# Editing a minibinder against a Sutterella NlpE OB domain

The target is an NlpE C-terminal OB domain-containing protein from Sutterella.

Target sequence: MKNASRISIAALCAAAALGLAGCNSPSSGTAPEAAPVQVQAQDLTPMQKAAGVYAGELPCADCSGIRTTLYLRANGVYTRISEYVGRDTFEDGGQWTIDEKGVVTMTPAVKGGQPSLARVEEGAVRLLNADGDAVEGPMADLYVLKKDQ

Starting binder: GKMKKLYYVLIIDKNGEIVSFASPEKEFEDEYDEDNGLYRASYSIEAESKEEAIKIAEEKYKNR

A model of the two together, with the target as the first chain:
Amino acid sequence: MKNASRISIAALCAAAALGLAGCNSPSSGTAPEAAPVQVQAQDLTPMQKAAGVYAGELPCADCSGIRTTLYLRANGVYTRISEYVGRDTFEDGGQWTIDEKGVVTMTPAVKGGQPSLARVEEGAVRLLNADGDAVEGPMADLYVLKKDQ
Amino acid sequence: GKMKKLYYVLIIDKNGEIVSFASPEKEFEDEYDEDNGLYRASYSIEAESKEEAIKIAEEKYKNR
Repeated sequence: MKNASRISIAALCAAAALGLAGCNSPSSGTAPEAAPVQVQAQDLTPMQKAAGVYAGELPCADCSGIRTTLYLRANGVYTRISEYVGRDTFEDGGQWTIDEKGVVTMTPAVKGGQPSLARVEEGAVRLLNADGDAVEGPMADLYVLKKDQ
Repeated sequence: GKMKKLYYVLIIDKNGEIVSFASPEKEFEDEYDEDNGLYRASYSIEAESKEEAIKIAEEKYKNR
């Protein structure tokens, strides 16, 4: 039985090429993007700016902490390694996006998994609850993962 | 020797960049989005370890 599609995946890496002036006569309607005009300077997308490795130790109800490493990949895939100190290590993953306010949404591939939210800050991401609110008060800094180069 | 256990393995392939991981308890959702170069393929693999299960699934994915 053949897979639904062959391995020949069209390389849809978004080049930072974009059209100025609306590509007045694009020789074709290339569907995924219109990039007829040289971009004068390469601007990183919000996703490219936020991509990176973030790490920290999060609170744990029944252990001393959860050593967490979050990989936000520029291609929109994330993985997360959660080491419950003194116990097992778990891995999770899926896709992520970022909105214009700097809020990251991570949608897990596990069945029944709920999206989780984080806000990009200077050199870090701050975990948010399901309503998009950050923890306030003296414990707020426990929910920050620092960007590692 | 060791007993085989059931692992659910997920392979996420985005434009040829592959990550894989396994869970002994939680199933994953498949997703195929050719327009965005995304293929998420889940496998149920009996193996003696998580690492072995991932290796078997990656071989199945390569030969799909």

Every structure and binding outcome here comes from computation, and nothing has been measured.

## The binder's strands and helix

Trial 1. Is binding gained or reduced with N15A and F21Y? In the starting binder, the first parent, loop residue N15 has no steady contact, while F21 on strand 2 rests against target E91, D92 and G93.

Prediction: Greatly reduced, with no reliable bound arrangement. Tyrosine's extra hydroxyl may fit poorly against the target's strand, though N15A could also be responsible.

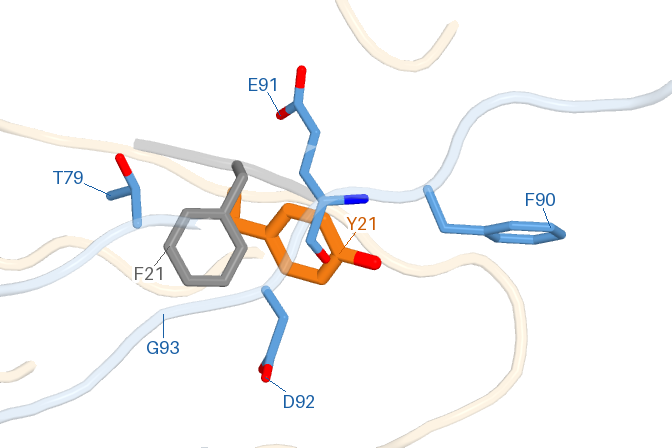
F21Y on the parent's pose near target T79 and E91–G93, with the old side chain gray, the new one orange and target residues blue. These views use one predicted model apiece and draw its polar contacts as dashes; the text counts only contacts that most of the models share.

Trial 2. Do G37R and L38A raise, lower or preserve binding? Both lie on binder strand 4, where G37 makes no lasting contact and L38 leans on target Q95.

Prediction: They lower it sharply, and the binder cannot be placed with confidence. Alanine may be too short to cover Q95, and arginine adds bulk next door.

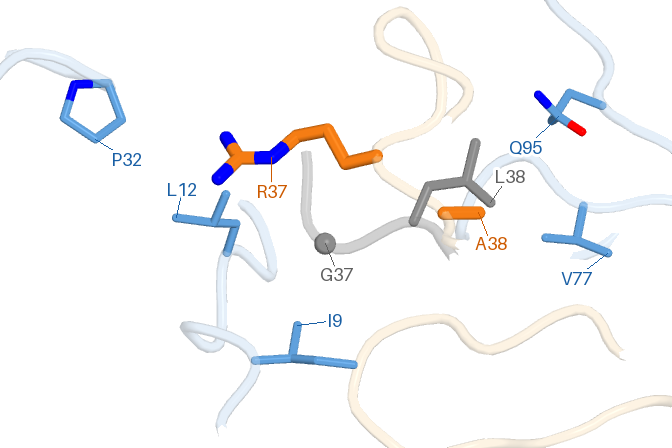
L38A and G37R on the parent's pose, near target V77 and Q95.

Trial 3. Do E17A and K50E compromise binding? Binder E17, on strand 2, hydrogen-bonds to target N75, and K50, in the helix, grazes target T89.

Prediction: Yes, severely, leaving no dependable pose. Alanine's side chain cannot hydrogen-bond, and the charge reversal at 50 may be unwelcome near the target's acidic E91.

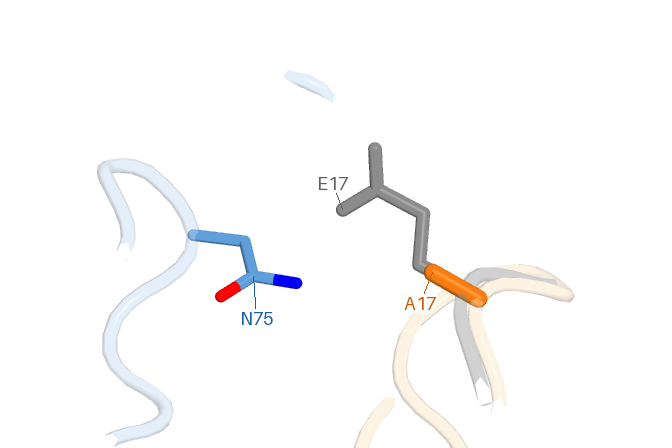
E17A on the parent's pose, beside target N75.

Trial 4. Is binding preserved, improved or reduced following S20P and E58I? Binder S20, on strand 2, only brushes target E91, and helix residue E58 has no steady contact.

Prediction: Much reduced, with the docking uncertain. Proline lacks a backbone NH and may distort the strand carrying binder V19 and F21, although its effect is not isolated.

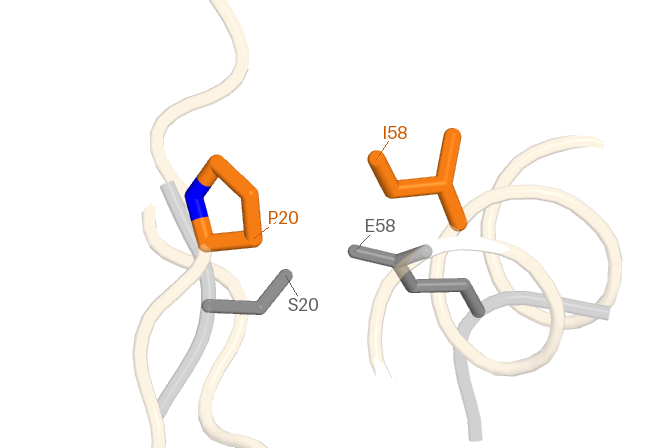
S20P and E58I, with no target residue close enough to draw.

## Binder loops and the contacts with target Q95 and N75

Trial 5. Does the E29H, R64S variant hold the target more tightly? Binder loop residue E29 forms a backbone-to-backbone hydrogen bond with target A109 and lies against target K111. The binder's terminal R64 skims target N3.

Prediction: Seemingly not; its grip loosens drastically and no clear pose emerges. Histidine could keep the backbone bond, but gives up a negative charge near K111, which may matter.

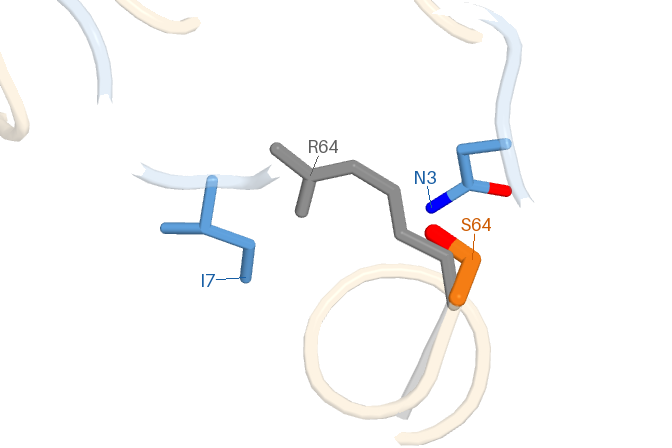
R64S on the parent's pose, near target N3 and I7.

Trial 6. Could G16A and G37L give the binder a tighter hold? Neither glycine, one in a binder loop and one on strand 4, steadily touches the target.

Prediction: No, a looser hold. A16 stays unengaged and L37 just reaches target Q95. The binder shifts, bringing its I12, V19 and N36 against target A109, V77 and Q95, respectively. However, binder K26 leaves target V110, and binder E27 loses its backbone bond and packing with target K111. The new contacts apparently do not compensate.

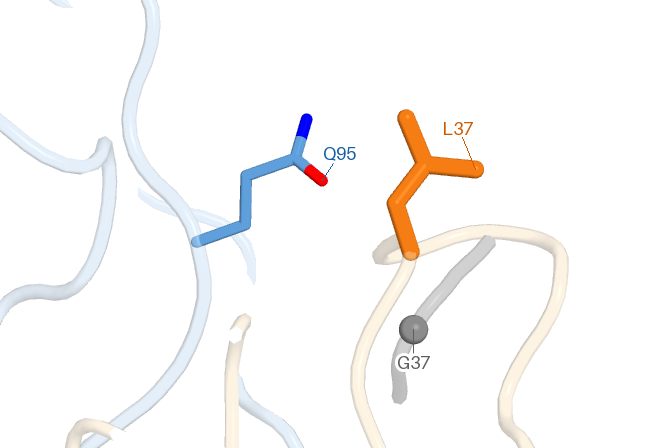
G37L beside target Q95, with the parent laid onto the variant's pose.

Trial 7. Is binding gained or reduced with E31D and L38R? Binder E31, on strand 3, hydrogen-bonds to target Q95, the residue that binder L38 rests on.

Prediction: Heavily reduced, with no trustworthy placement. Aspartate may fall short of Q95, while arginine puts a charge where a nonpolar side chain sat.

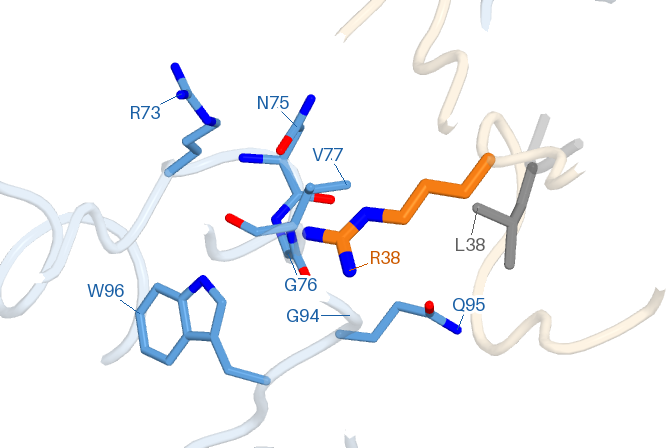
L38R on the parent's pose, near target R73, V77 and Q95.

Trial 8. Do F21N and E31N raise, lower or preserve binding? Binder F21 covers target E91 through G93, and binder E31 hydrogen-bonds to target Q95.

Prediction: They lower it greatly, and the pose is unresolved. Glycine leaves the target's backbone exposed at G93, which probably suits a flat nonpolar ring better than a small amide. The shorter residue at 31 may contribute too.

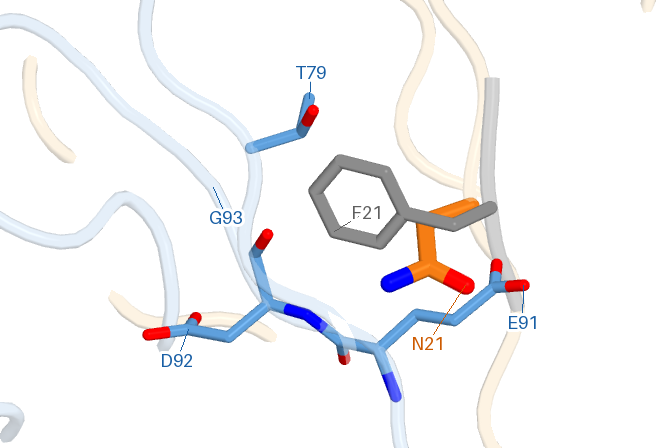
F21N on the parent's pose, facing target T79 and E91–G93.

Trial 9. Do E17L and Y39H compromise binding? Binder E17 hydrogen-bonds to target N75, whereas Y39 on strand 4 makes no regular contact.

Prediction: Yes, badly, and no convincing complex forms. Leucine, like alanine earlier, cannot supply that hydrogen bond. This suggests a need for polarity at 17, though both tests include a second edit.

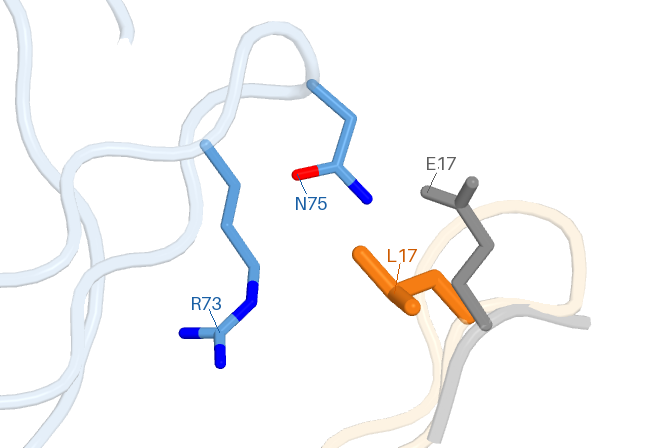
E17L beside target R73 and N75.

## Around target G93 and K111

Trial 10. Is binding preserved, improved or reduced following F21H and E27K? Binder F21 lies across target E91 through G93. Binder loop residue E27 nestles against target K111, forming a salt bridge and a bond between backbones.

Prediction: Steeply reduced, with no settled pose. Lysine at 27 would be expected to repel K111, and histidine, like the other replacements for F21, adds polarity to the ring's site.

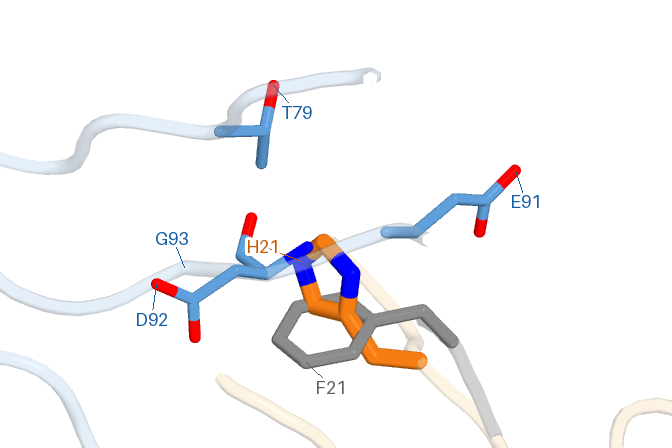
F21H on the parent's pose, near target T79 and E91–G93.

Trial 11. Does the E29D, S49N variant hold the target more tightly? Binder E29 bonds through its backbone to target A109 and touches target K111. S49, in a binder loop, has no steady partner.

Prediction: Seemingly not; its grip is far weaker and its position doubtful. Aspartate keeps the charge, so charge alone cannot explain both results at 29. Glutamate's length may matter, or the accompanying edits may be responsible.

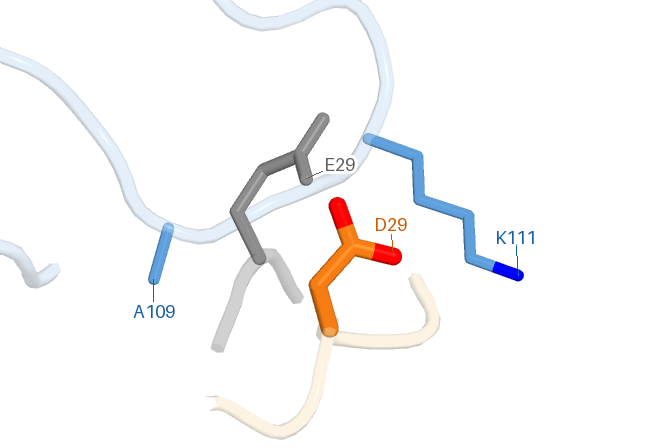
E29D beside target A109 and K111.

Trial 12. Could D13V and E27D give the binder a tighter hold? Binder D13, on strand 1, has no lasting contact, while E27 holds target K111 by backbone and side chain.

Prediction: No, a far looser hold, without a reliable pose. A shorter acid might meet K111 less well, but D13V could equally account for the loss.

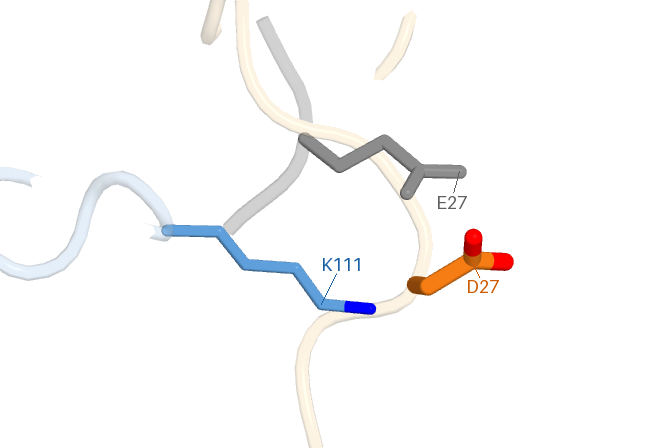
E27D on the parent's pose, beside target K111.

## Binder strands and their partners, from target V77 to V110

Trial 13. Is binding gained or reduced with I12V and D35S? Binder I12, on strand 1, sits against target V77, and loop residue D35 has no steady contact.

Prediction: Markedly reduced, with no credible docking. Valine is one carbon smaller and may leave a gap in the nonpolar packing, though D35S is not ruled out.

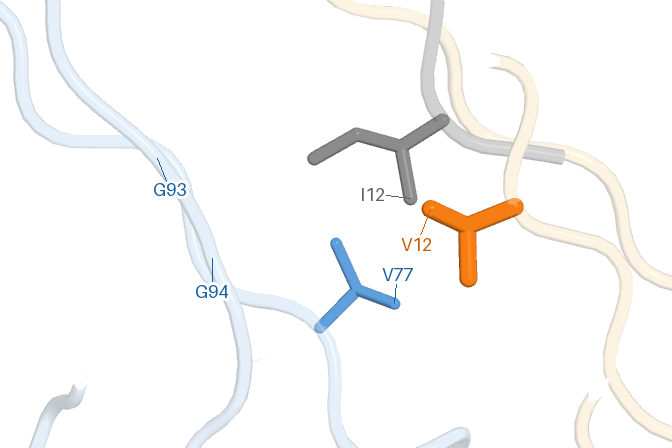
I12V near target V77, G93 and G94.

Trial 14. Do D13V and Y61M raise, lower or preserve binding? Neither binder D13 on strand 1 nor Y61 in the helix consistently touches the target.

Prediction: They lower it greatly, and the placement is again uncertain. Contacts do not explain this. Both variants carrying D13V fare poorly, so the aspartate may support the binder's own shape.

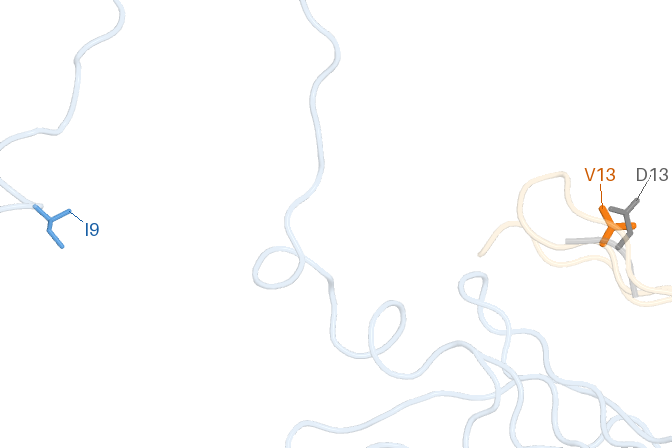
D13V near target I9.

Trial 15. Do K26R and R40I compromise binding? Binder loop residue K26 rests on target V110. R40, on strand 4, hydrogen-bonds to target Q95 and lies against target A109.

Prediction: They don't; they strengthen it, and this variant becomes the parent. R26 has no steady contact, while I40 keeps A109 and gives up the Q95 bond. The pose shifts, so that binder L10 meets target V110 and binder I12 meets target G93 and G94, while binder E27 lets go of target K111. A compact nonpolar residue at 40 may let the surfaces settle closer, but neither edit is tested alone.

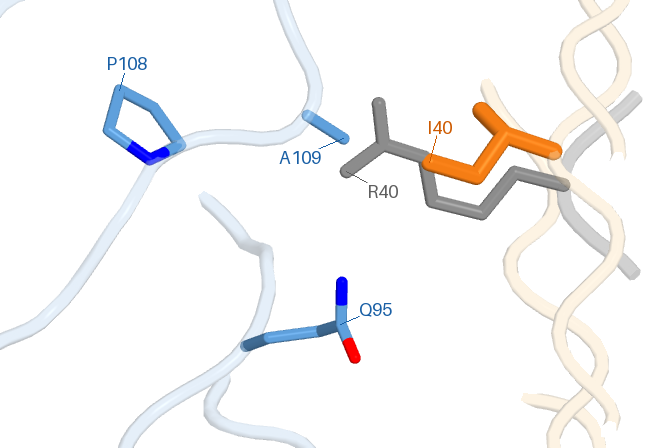
R40I near target Q95, P108 and A109.

Trial 16. Is binding preserved, improved or reduced following A22R and K50V? In the current parent, A22 on strand 2 hydrogen-bonds through its backbone to target E91, and helix residue K50 lightly touches target T89 and E91.

Prediction: Improved, and both edits carry forward into a new parent. The pose adjusts, R22 forms a salt bridge with E91, and V50 has no steady contact. Giving the target's acid a well-placed positive partner plausibly helps, although K50V may share the credit.

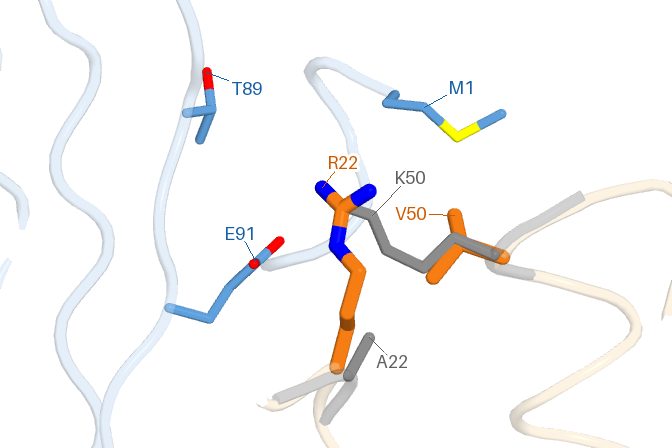
A22R and K50V near target T89 and E91, with the parent laid onto the variant's pose.

## Target E91 and the A109–K111 loop

Trial 17. Does the E25S, L38I variant hold the target more tightly? Binder loop residue E25 now lies against target V110 and K111 and hydrogen-bonds to the K111 backbone. Binder L38 still rests on target Q95.

Prediction: Seemingly not; its grip loosens greatly. In a shifted pose, I38 keeps Q95, but S25 merely grazes V110. Serine is probably too short to hold this loop, though the changed branching at 38 may also count.

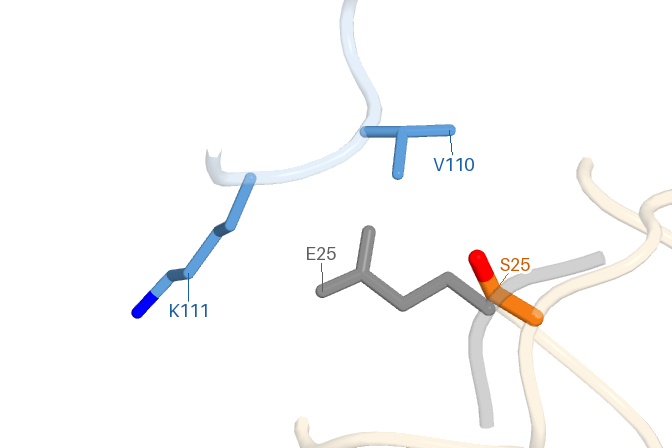
E25S beside target V110 and K111.

Trial 18. Could R22H and N36D give the binder a tighter hold? Binder R22 forms a salt bridge with target E91, and loop residue N36 has no steady contact.

Prediction: No, a much looser hold. The binder moves, H22 only brushes E91, and D36 remains unengaged. Histidine is shorter and mostly neutral, so the lost salt bridge is the likely cause.

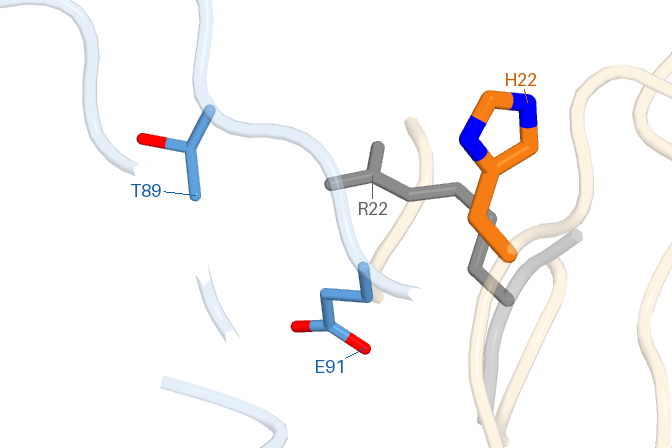
R22H near target T89 and E91.

Trial 19. Is binding gained or reduced with I18L and F28Y? Binder I18, on strand 2, makes no lasting contact, and loop residue F28 leans on target K111.

Prediction: Strongly reduced. L18 stays unengaged, and Y28 rests on target V110 instead as the pose shifts. Binder R22 gains a backbone bond to target E91, but binder V19 leaves target T79 and binder E25 leaves V110. The added hydroxyl or the reshaped strand residue may upset the fit.

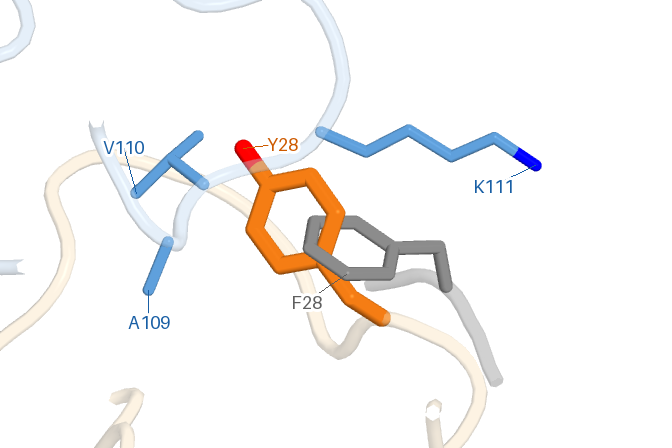
F28Y near target A109, V110 and K111.

## The whole interface

The best design comes from trial 16 and carries A22R, K26R, R40I and K50V. It is predicted to bind far better than the starting design, with a confidently modelled interface.

Final binder: GKMKKLYYVLIIDKNGEIVSFRSPEREFEDEYDEDNGLYIASYSIEAESVEEAIKIAEEKYKNR

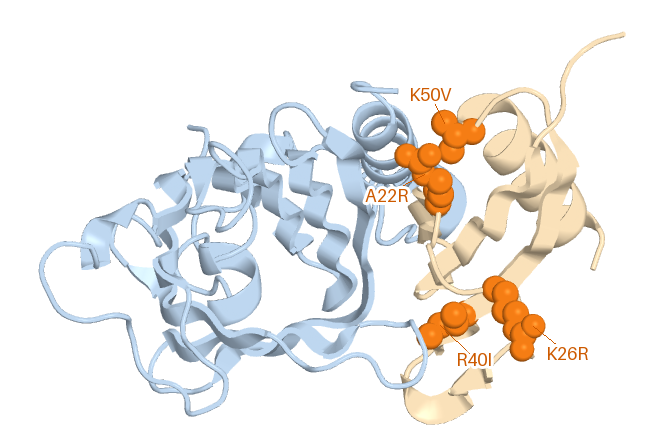
The final complex, with the target pale blue, the binder pale orange and side chains that differ from the start as orange spheres.

The predictions favor a nonpolar center. Binder I12 covers target V77, G93, G94 and A109, binder L10 meets A109 and V110, and binder I40 also rests on A109. Binder V19 lies against target R73, V77 and T79, and the ring of binder F21 spans T79 and E91 through G93. Leucine is the favored residue at binder position 38, against target Q95.

Around this center, they favor long polar side chains. Binder R22 pairs with target E91, and binder E17 hydrogen-bonds to target N75, with binder K14 against N75 and V77. Target K111 is held by a backbone hydrogen bond from binder E25, a salt bridge from binder E31 and packing from binder F28.

Because the edits come in pairs, individual preferences remain inferences. The predictions disfavor polar replacements for the binder's phenylalanines at 21 and 28, shorter side chains at 12, 22, 25 and 31, nonpolar ones at 17, and proline in strand 2. They also argue for caution in changing D13 or adding bulk at G37, even though neither binder residue steadily touches the target.